The starting design was an antibody Fv lying across the helices of a Gp49 family protein from Pasteurella, with its light-chain CDR3 reaching a nearby strand. All structures here were computed, and effects on binding were inferred from the modelled interfaces rather than measured.

Target: MKNYLTKEYLESLVVKTEYHRLTQSLTVCVLTLKNGFEVLGQSAVADPNNYNQEIGENIAYEDAFGKIWQLEGYFLKTKISKNQ

Starting Fv: VH: QVQLQQSGAEVKKPGSSVKVSCKASGGTFSNTVISWVRQAPGQGLEWMGGILPKYNYPNYAQKFQGRVTITADESTSTAYMELSSLRSEDTAVYYCAQLYFFEYEEDYWGKGTLVTVSS VL: SYVLTQPPSASGTPGQRVAISCSGSNSNIDFERVHWYQQLPGAAPKLLIYSFGLNVSGVPDRFSGSNSGTSASLAISRLQSEDEADYYCAARIVPFLLAVFGGGTKVTVL

Predicted structure:
């Protein structure tokens, strides 16, 4: 078991990606992990006339993906602490 | 590995503009965020803005809104930062960077470009 | 505007522990994913600690990060002379594609 995280490993945990436009300004991404846990990311523009679906989805995805880093980082630290 | 090569040092007069280039090699360019961070002599780091090159989507820190323009050219894997209406307090080293908290990979920094604004 | 506040300096003798705080008042600052940078004189900044307090590969375990609601902290245990540098916290601003650096802390090894 590696004691560090990689983007490729974290990407492998994602089994489903959903996007939702919740308002004229707000895009939400839901990532479902292989253990069934769900992670939410978001992206917004100040002026709804500047909304762009592809940009909004990209930013929301990266926001959600960053939270997977936090979850897996905690899990990794927990595994390391048990082996000491 | 990603390398970020910046254009050379510049000396500018107050009221003029400067445009610094940042060429990426050894990795992807389009799906990254290229940030510009400056550091005045004896001072801290300031994030100025960044660009998502695939979408030509720049974002600027409020302090620099209206004076900074960040662009990218995917065909040459090069980002540009132009700062207008230069003042002496704009004297600084200007870095381009791919920052971990946007990419969730390693950080990559250019070596910096010294811009000196003097009358 | 978004501000991360750090103490301007911190010091210790070899073997001691030094801690650096990073705090802010704006709720859009992502304190769960604060990163820490080391800057040696004349060099570009180097990432030490990425999100959720994990060390970048090759960074000694005497560097540790922690996060709490509206603040983050970098601790350097078993302080060594080579730890003398400037240290910066940095964070994203959610939900926008923006970032901010703290003002920096000069660490002196006495």
């Amino acid at each position: 078991m590696k004691n560090y995280l990689t983007k490729e490993y974290l990407e492998s945990l994602v089994v489903k990606t959903e996007y939702h436009r919740l308002t004229q300004s707000l895009t939400v991404c839901v990532l479902t992990l292989k253990n069934g846990f769900e992670v939410l990311g978001q992206s917004a523009v100040a002026d709804p006339n500047n909304y762009n679906q592809e940009i909004g989805e990209n930013i929301a995805y990266e926001d959600a993906f960053g939270k997977i880093w936090q979850l897996e980082g905690y899990f990794l630290k927990t595994k390391i602490s048990k082996n000491q | 590995q990603v390398q970020l090569q910046q254009s050379g040092a510049e000396v500018k007069k107050p009221g003029s503009s400067v445009k610094v280039s940042c060429k990426a090699s050894g990795g992807t360019f389009s799906n990254t965020v290229i940030s510009w961070v400056r550091q005045a002599p004896g001072q801290g780091l300031e994030w100025m803005g960044g660009i998502l090159p695939k979408y030509n989507y720049p974002n600027y820190a409020q302090k620099f809104q209206g004076r900074v323009t960040i662009t990218a050219d995917e065909s040459t894997s090069t980002a540009y930062m132009e700062l207008s209406s230069l003042r002496s307090e704009d004297t600084a080293v200007y870095y381009c960077a791919q920052l971990y908290f946007f990419e969730y990979e390693e950080d990559y920094w250019g070596k910096g470009t010294l811009v000196t604004v003097s009358s | 505007s978004y501000v991360l506040t750090q103490p301007p300096s911190a010091s210790g003798t070899p073997g001691q522990r030094v801690a650096i705080s990073c705090s802010g008042s704006n709720s859009n600052i992502d304190f769960e994913r604060v990163h820490w940078y080391q800057q040696l004189p004349g060099a570009a900044p180097k990432l030490l600690i990425y999100s959720f307090g994990l060390n970048v590969s090759g960074v000694p375990d005497r560097f540790s990060g922690s996060n709490s609601g509206t603040s983050a902290s970098l601790a350097i245990s078993r302080l060594q002379s080579e730890d003398e540098a400037d240290y910066y916290c940095a964070a994203r601003i959610v939900p926008f594609l923006l970032a901010v650096f703290g003002g920096g802390t000069k660490v002196t090894v006495l």

Numbering is sequential along each chain; H: and L: mark heavy- and light-chain residues, and target residues have no prefix. H:Y55 and H:Y57 lay around I55, while H:Y100, H:Y104 and L:F52 gathered at W69. Salt bridges joined H:E105 to K7 and L:R33 to D63, and L:P95 rested on the strand.

H:Y55->L + H:Y104->F ranked lower than the starting design. H:Y55 had covered E54, I55 and N58, and H:Y104 had lain against F65, G66 and W69. The lost ring or hydroxyls may have mattered, but the variant could not be placed reliably enough to tell.

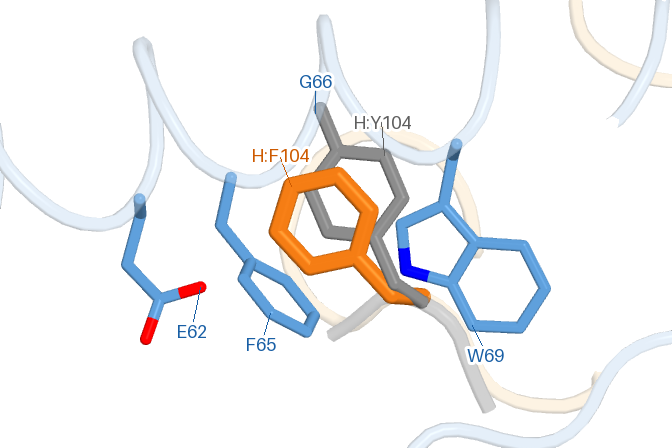
H:Y104->F is shown beside E62, F65, G66 and W69, with the old side chain gray, the new one orange and target residues blue. The close-ups each come from a single predicted structure, whose polar contacts are dashed; the text counts only contacts that most of the models share.

L:R33->Y + L:P95->S was predicted to diminish binding. The arginine had held D63 by both charge and a backbone hydrogen bond, and the proline had fitted against Q42, S43 and A44. Tyrosine cannot supply that charge, though the new contacts remained uncertain.

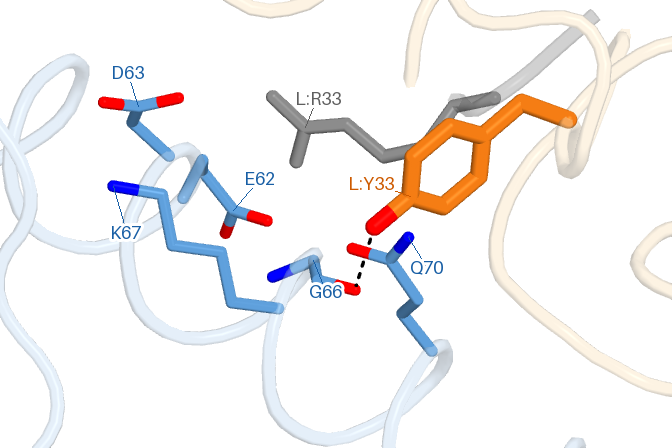
L:R33->Y is shown near D63, K67 and Q70.

H:Y100->A + H:Y104->K was computed to be unfavorable. Both tyrosines had leaned on W69, and a methyl group and a charged chain presumably made poor substitutes. No dependable complex emerged.

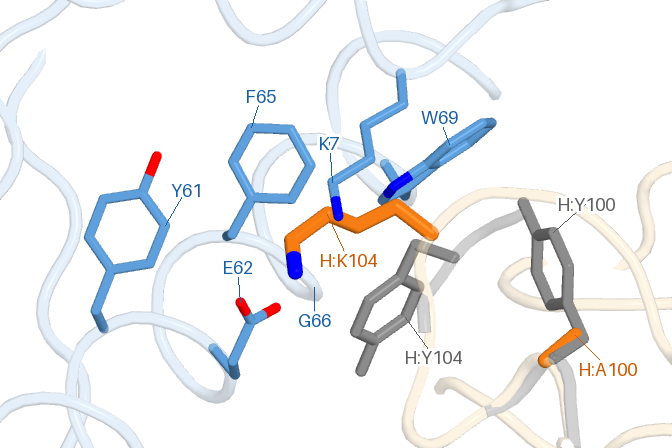
H:Y100->A + H:Y104->K is overlaid on the earlier pose near F65 and W69.

H:F102->G + H:Y104->R also ranked lower. H:F102 had only grazed E62, but glycine may have loosened the loop while arginine brought charge to the largely nonpolar F65/W69 patch. The model settled on no clear orientation.

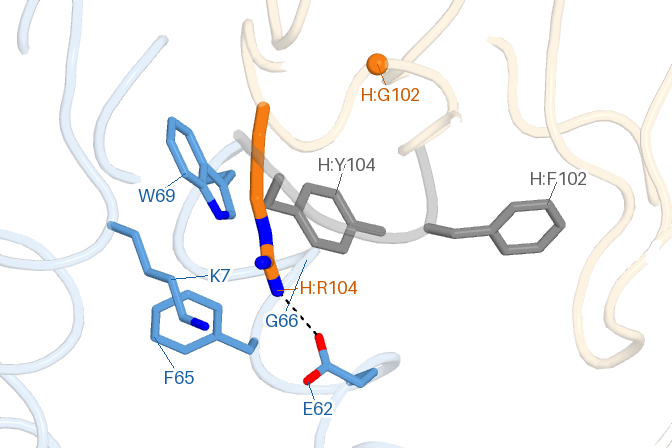
H:F102->G + H:Y104->R appears with E62, F65 and W69.

H:L99->R + H:F102->L + L:F52->N + L:G53->F was predicted to boost binding greatly and became the incumbent. Where H:L99 had made no lasting contact, arginine formed a salt bridge with E62, and H:L102 nestled among K7, Y61, E62 and F65. L:N52 gave up packing on W69 and only brushed Q70, but L:F53 spread over Q70, G73, Y74 and K77, replacing glycine's backbone hydrogen bond to K77. Elsewhere, H:Y55 gained a hydrogen bond to N58, H:F101 reached E62, and H:Y100 left W69. Charge pairing and a closer fit plausibly both helped, although no replacement can be credited alone.

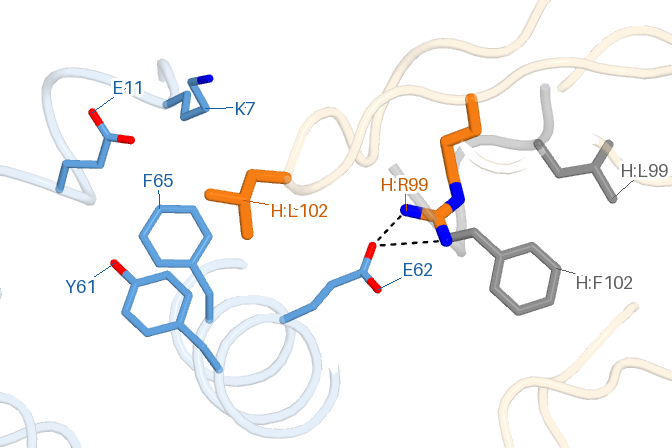
H:L99->R + H:F102->L is shown with K7, Y61, E62 and F65, the old binder overlaid on the new pose.

Added to that design, H:Y100->E + H:E103->D ranked higher and was carried forward as the new incumbent. The disengaged tyrosine became a glutamate paired with K7. The shorter H:D103 surrendered its predecessor's salt bridge to K7 but lay against both K7 and W69, while H:Y104 gained a hydrogen bond to E62. Position H:100 may be the better place from which to meet the lysine's charge.

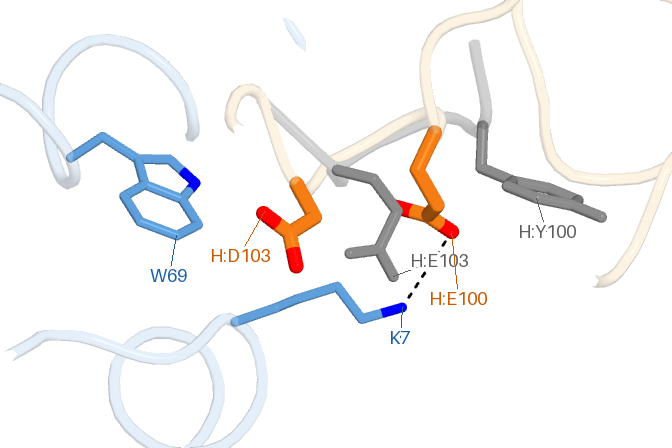
H:Y100->E + H:E103->D is drawn beside K7 and W69.

H:L52->W + H:Y55->H + L:Y50->W + L:F96->R was expected to be a much weaker binder than the incumbent. H:W52 met N58 instead of I59, H:H55 kept the hydrogen bond to N58 but not the packing, and L:W50 stayed on W69. L:R96 abandoned A44, V45 and A46, a nonpolar patch probably ill suited to arginine. H:Y104 also lost contacts with E62 and G66.

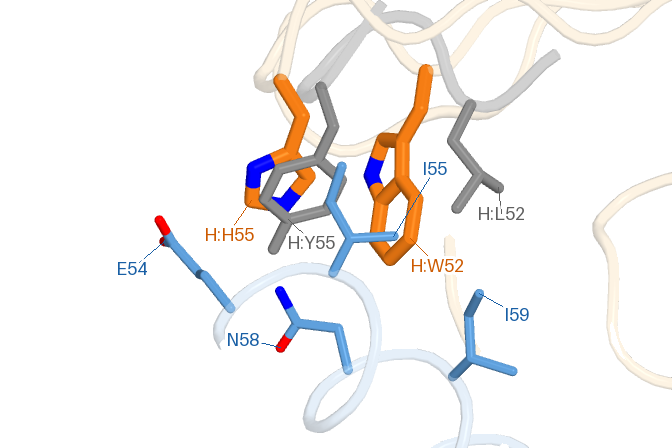
H:L52->W + H:Y55->H appears with E54, I55, N58 and I59.

H:Y55->L + L:P95->S ranked below the incumbent. Leucine still covered E54, I55 and N58 but could not hydrogen-bond to N58, and H:L52 came off I59. Serine gained a hydrogen bond to Q42 while losing proline's packing there and the backbone pairing with A44. Proline's rigidity may hold the loop in register with the strand.

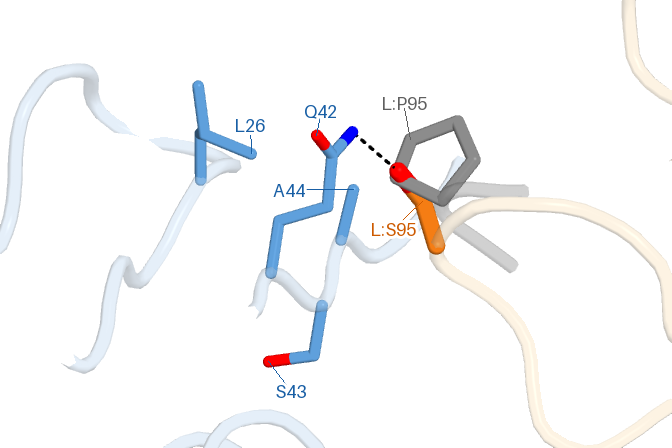
L:P95->S is shown with L26, Q42, S43 and A44.

H:Y55->K + H:Y57->R + H:L102->P + L:P95->W was computed to be strongly unfavorable. Charged chains replaced the rings around I55, proline removed the backbone NH at a position that had hydrogen-bonded to W69, and tryptophan added bulk beside the strand. Any of these could have hurt; the modelled complex was too uncertain to say.

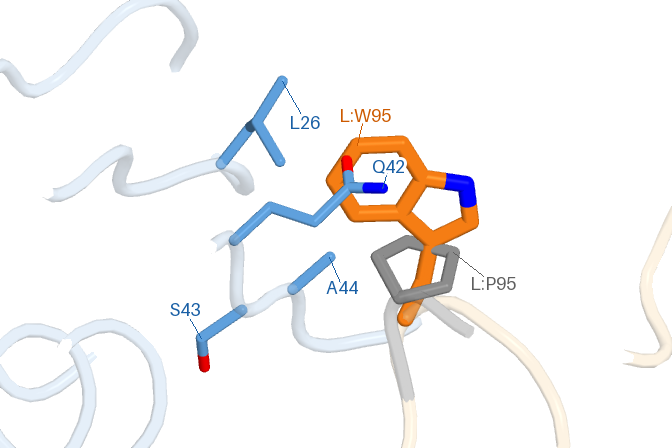
L:P95->W is overlaid on the earlier pose near Q42, S43 and A44.

H:Y104->F + L:R92->Y ranked far lower. Phenylalanine preserved the packing on E62, G66 and W69 but lost the hydrogen bonds to E62's side chain and backbone. L:R92 had formed a salt bridge with the same glutamate, whereas tyrosine found no stable partner. This suggests that E62 needs polar partners as well as cover.

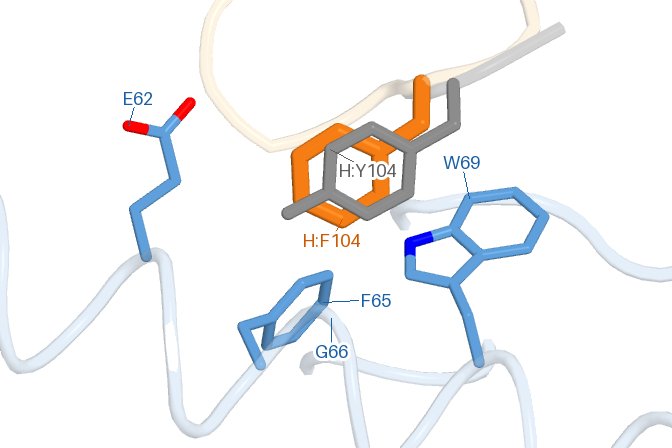
H:Y104->F is drawn against E62, G66 and W69.

With H:Y55->L + L:D30->G, predicted binding diminished sharply. Leucine again forfeited the N58 hydrogen bond, and H:L52 again left I59. Glycine removed an acid close to D63, which might have been expected to help, but L:S51 also lost its hold on Q70. A more flexible light-chain loop may have outweighed any relief from repulsion.

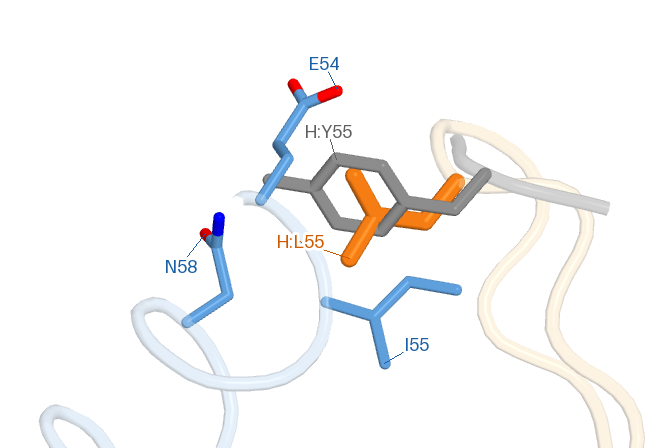
H:Y55->L appears beside E54, I55 and N58.

L:R33->Y + L:F96->E was expected to bind much more weakly. Tyrosine kept a hydrogen bond to D63's backbone and lay along G66, K67 and Q70, but lost the salt bridge. L:R92 switched from E62 to D63, and H:Y104 lost a hydrogen bond to E62. L:E96 merely skimmed A44 and A46, so an acid seemed no more at home there than arginine had been.

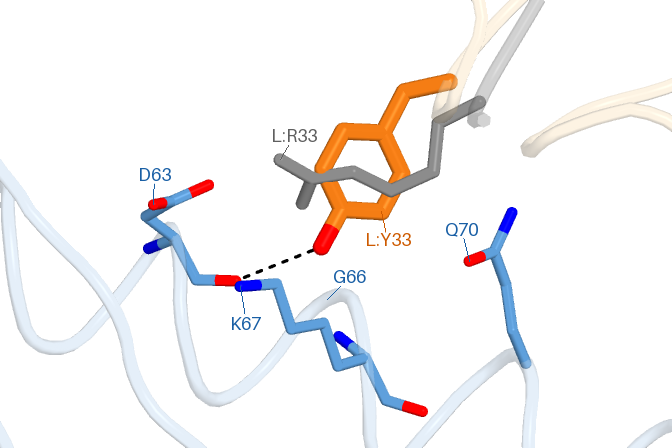
L:R33->Y is shown with D63, G66, K67 and Q70.

H:Y104->F + L:R33->Y likewise ranked far below the incumbent. Both rings packed against the helix, yet the H:Y104 hydrogen bonds to E62 and the L:R33 salt bridge were gone. L:R92 again moved from E62 to D63, as though filling the vacancy at the glutamate's expense.

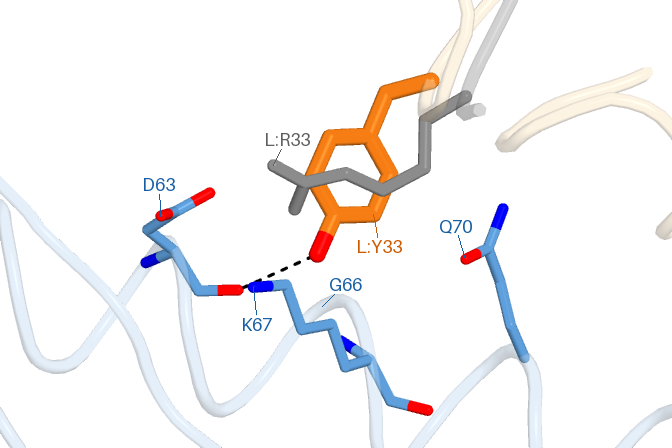
L:R33->Y is drawn alongside D63, K67 and Q70.

H:Y57->F + L:R33->H + L:S51->Y + L:F96->Q was computed to be unfavorable. H:F57 kept I55 but lost I59, histidine traded the D63 interactions for a hydrogen bond to Q70, and glutamine hardly reached A44 and A46. L:Y51 added packing on G66 and W69, apparently too little compensation, particularly as H:Y104 no longer hydrogen-bonded to E62.

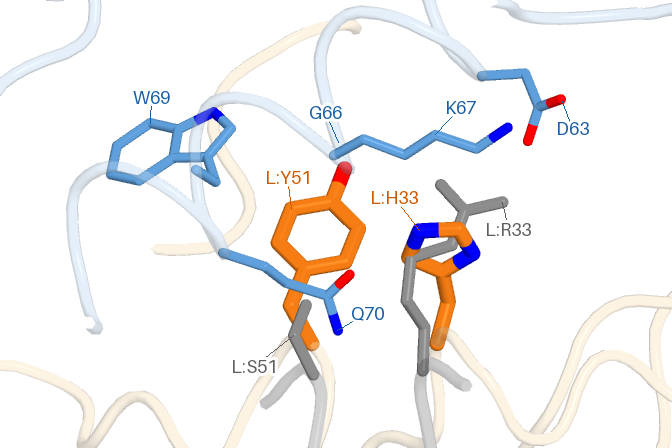
L:R33->H + L:S51->Y appears with D63, G66, W69 and Q70.

H:Y57->N + H:D103->F + L:Y50->N + L:F96->M was predicted to diminish binding severely. It stripped aromatic rings from I55/I59, W69 and the A44–A46 patch, and removed an acid beside K7. Lost packing is a plausible cause, but there was no trustworthy arrangement to inspect.

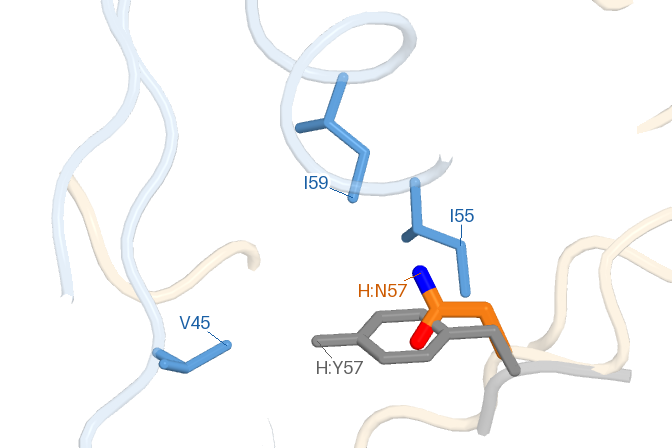
H:Y57->N is overlaid on the earlier pose near V45, I55 and I59.

H:Y55->Q + H:Y57->G + H:L102->Y + L:Y50->F ranked much lower. Glutamine retained only I55 and glycine made no consistent contact, while L:F50 remained on W69. H:Y102 kept leucine's contacts and added a hydrogen bond to E11, but H:Y104 lost its hydrogen bonds to E62. The losses along the helix probably outweighed that gain.

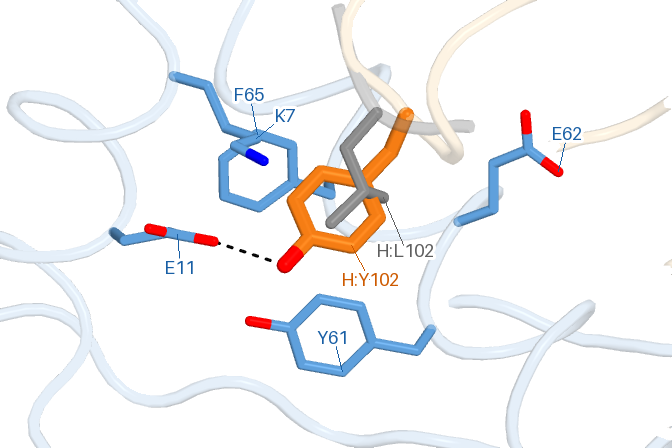
H:L102->Y is shown among K7, E11, Y61, E62 and F65.

The best design overall carried H:L99->R + H:Y100->E + H:F102->L + H:E103->D + L:F52->N + L:G53->F. Its interface was confidently modelled, and it was expected to be a far stronger binder than the starting Fv.

Final Fv: VH: QVQLQQSGAEVKKPGSSVKVSCKASGGTFSNTVISWVRQAPGQGLEWMGGILPKYNYPNYAQKFQGRVTITADESTSTAYMELSSLRSEDTAVYYCAQREFLDYEEDYWGKGTLVTVSS VL: SYVLTQPPSASGTPGQRVAISCSGSNSNIDFERVHWYQQLPGAAPKLLIYSNFLNVSGVPDRFSGSNSGTSASLAISRLQSEDEADYYCAARIVPFLLAVFGGGTKVTVL

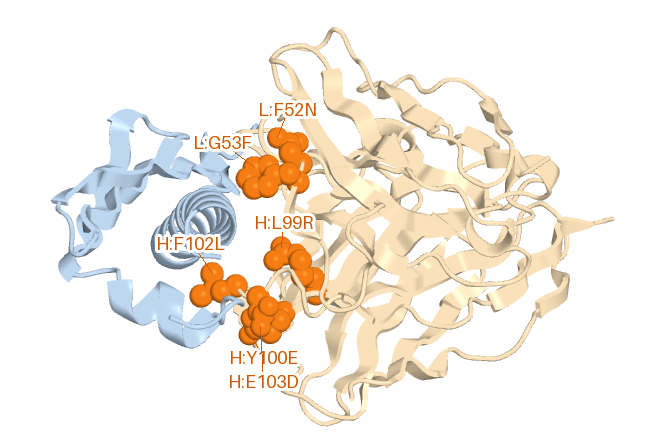
The whole final complex is shown with the target pale blue, the binder pale orange and side chains that differ from the start as orange spheres.

Because replacements always came in groups, the preferences at individual positions remain inferences. The predictions favored surrounding E62 with polar partners: arginines at H:99 and L:92, and the hydroxyl of H:Y104. They also favored arginine at L:33 for D63 and an acid at H:100 for K7, accompanied by the short H:D103. Around these, the preferred packing came from leucine at H:102 against Y61 and F65, phenylalanine at L:53 against Y74, tyrosines at H:55 and H:57 over I55, N58 and I59, and L:P95 and L:F96 along Q42–A46. They argued against charged or polar side chains at L:96, against removing the CDR-H2 tyrosines, and against gaining extra packing at the cost of the salt bridges and hydrogen bonds to E62 and D63.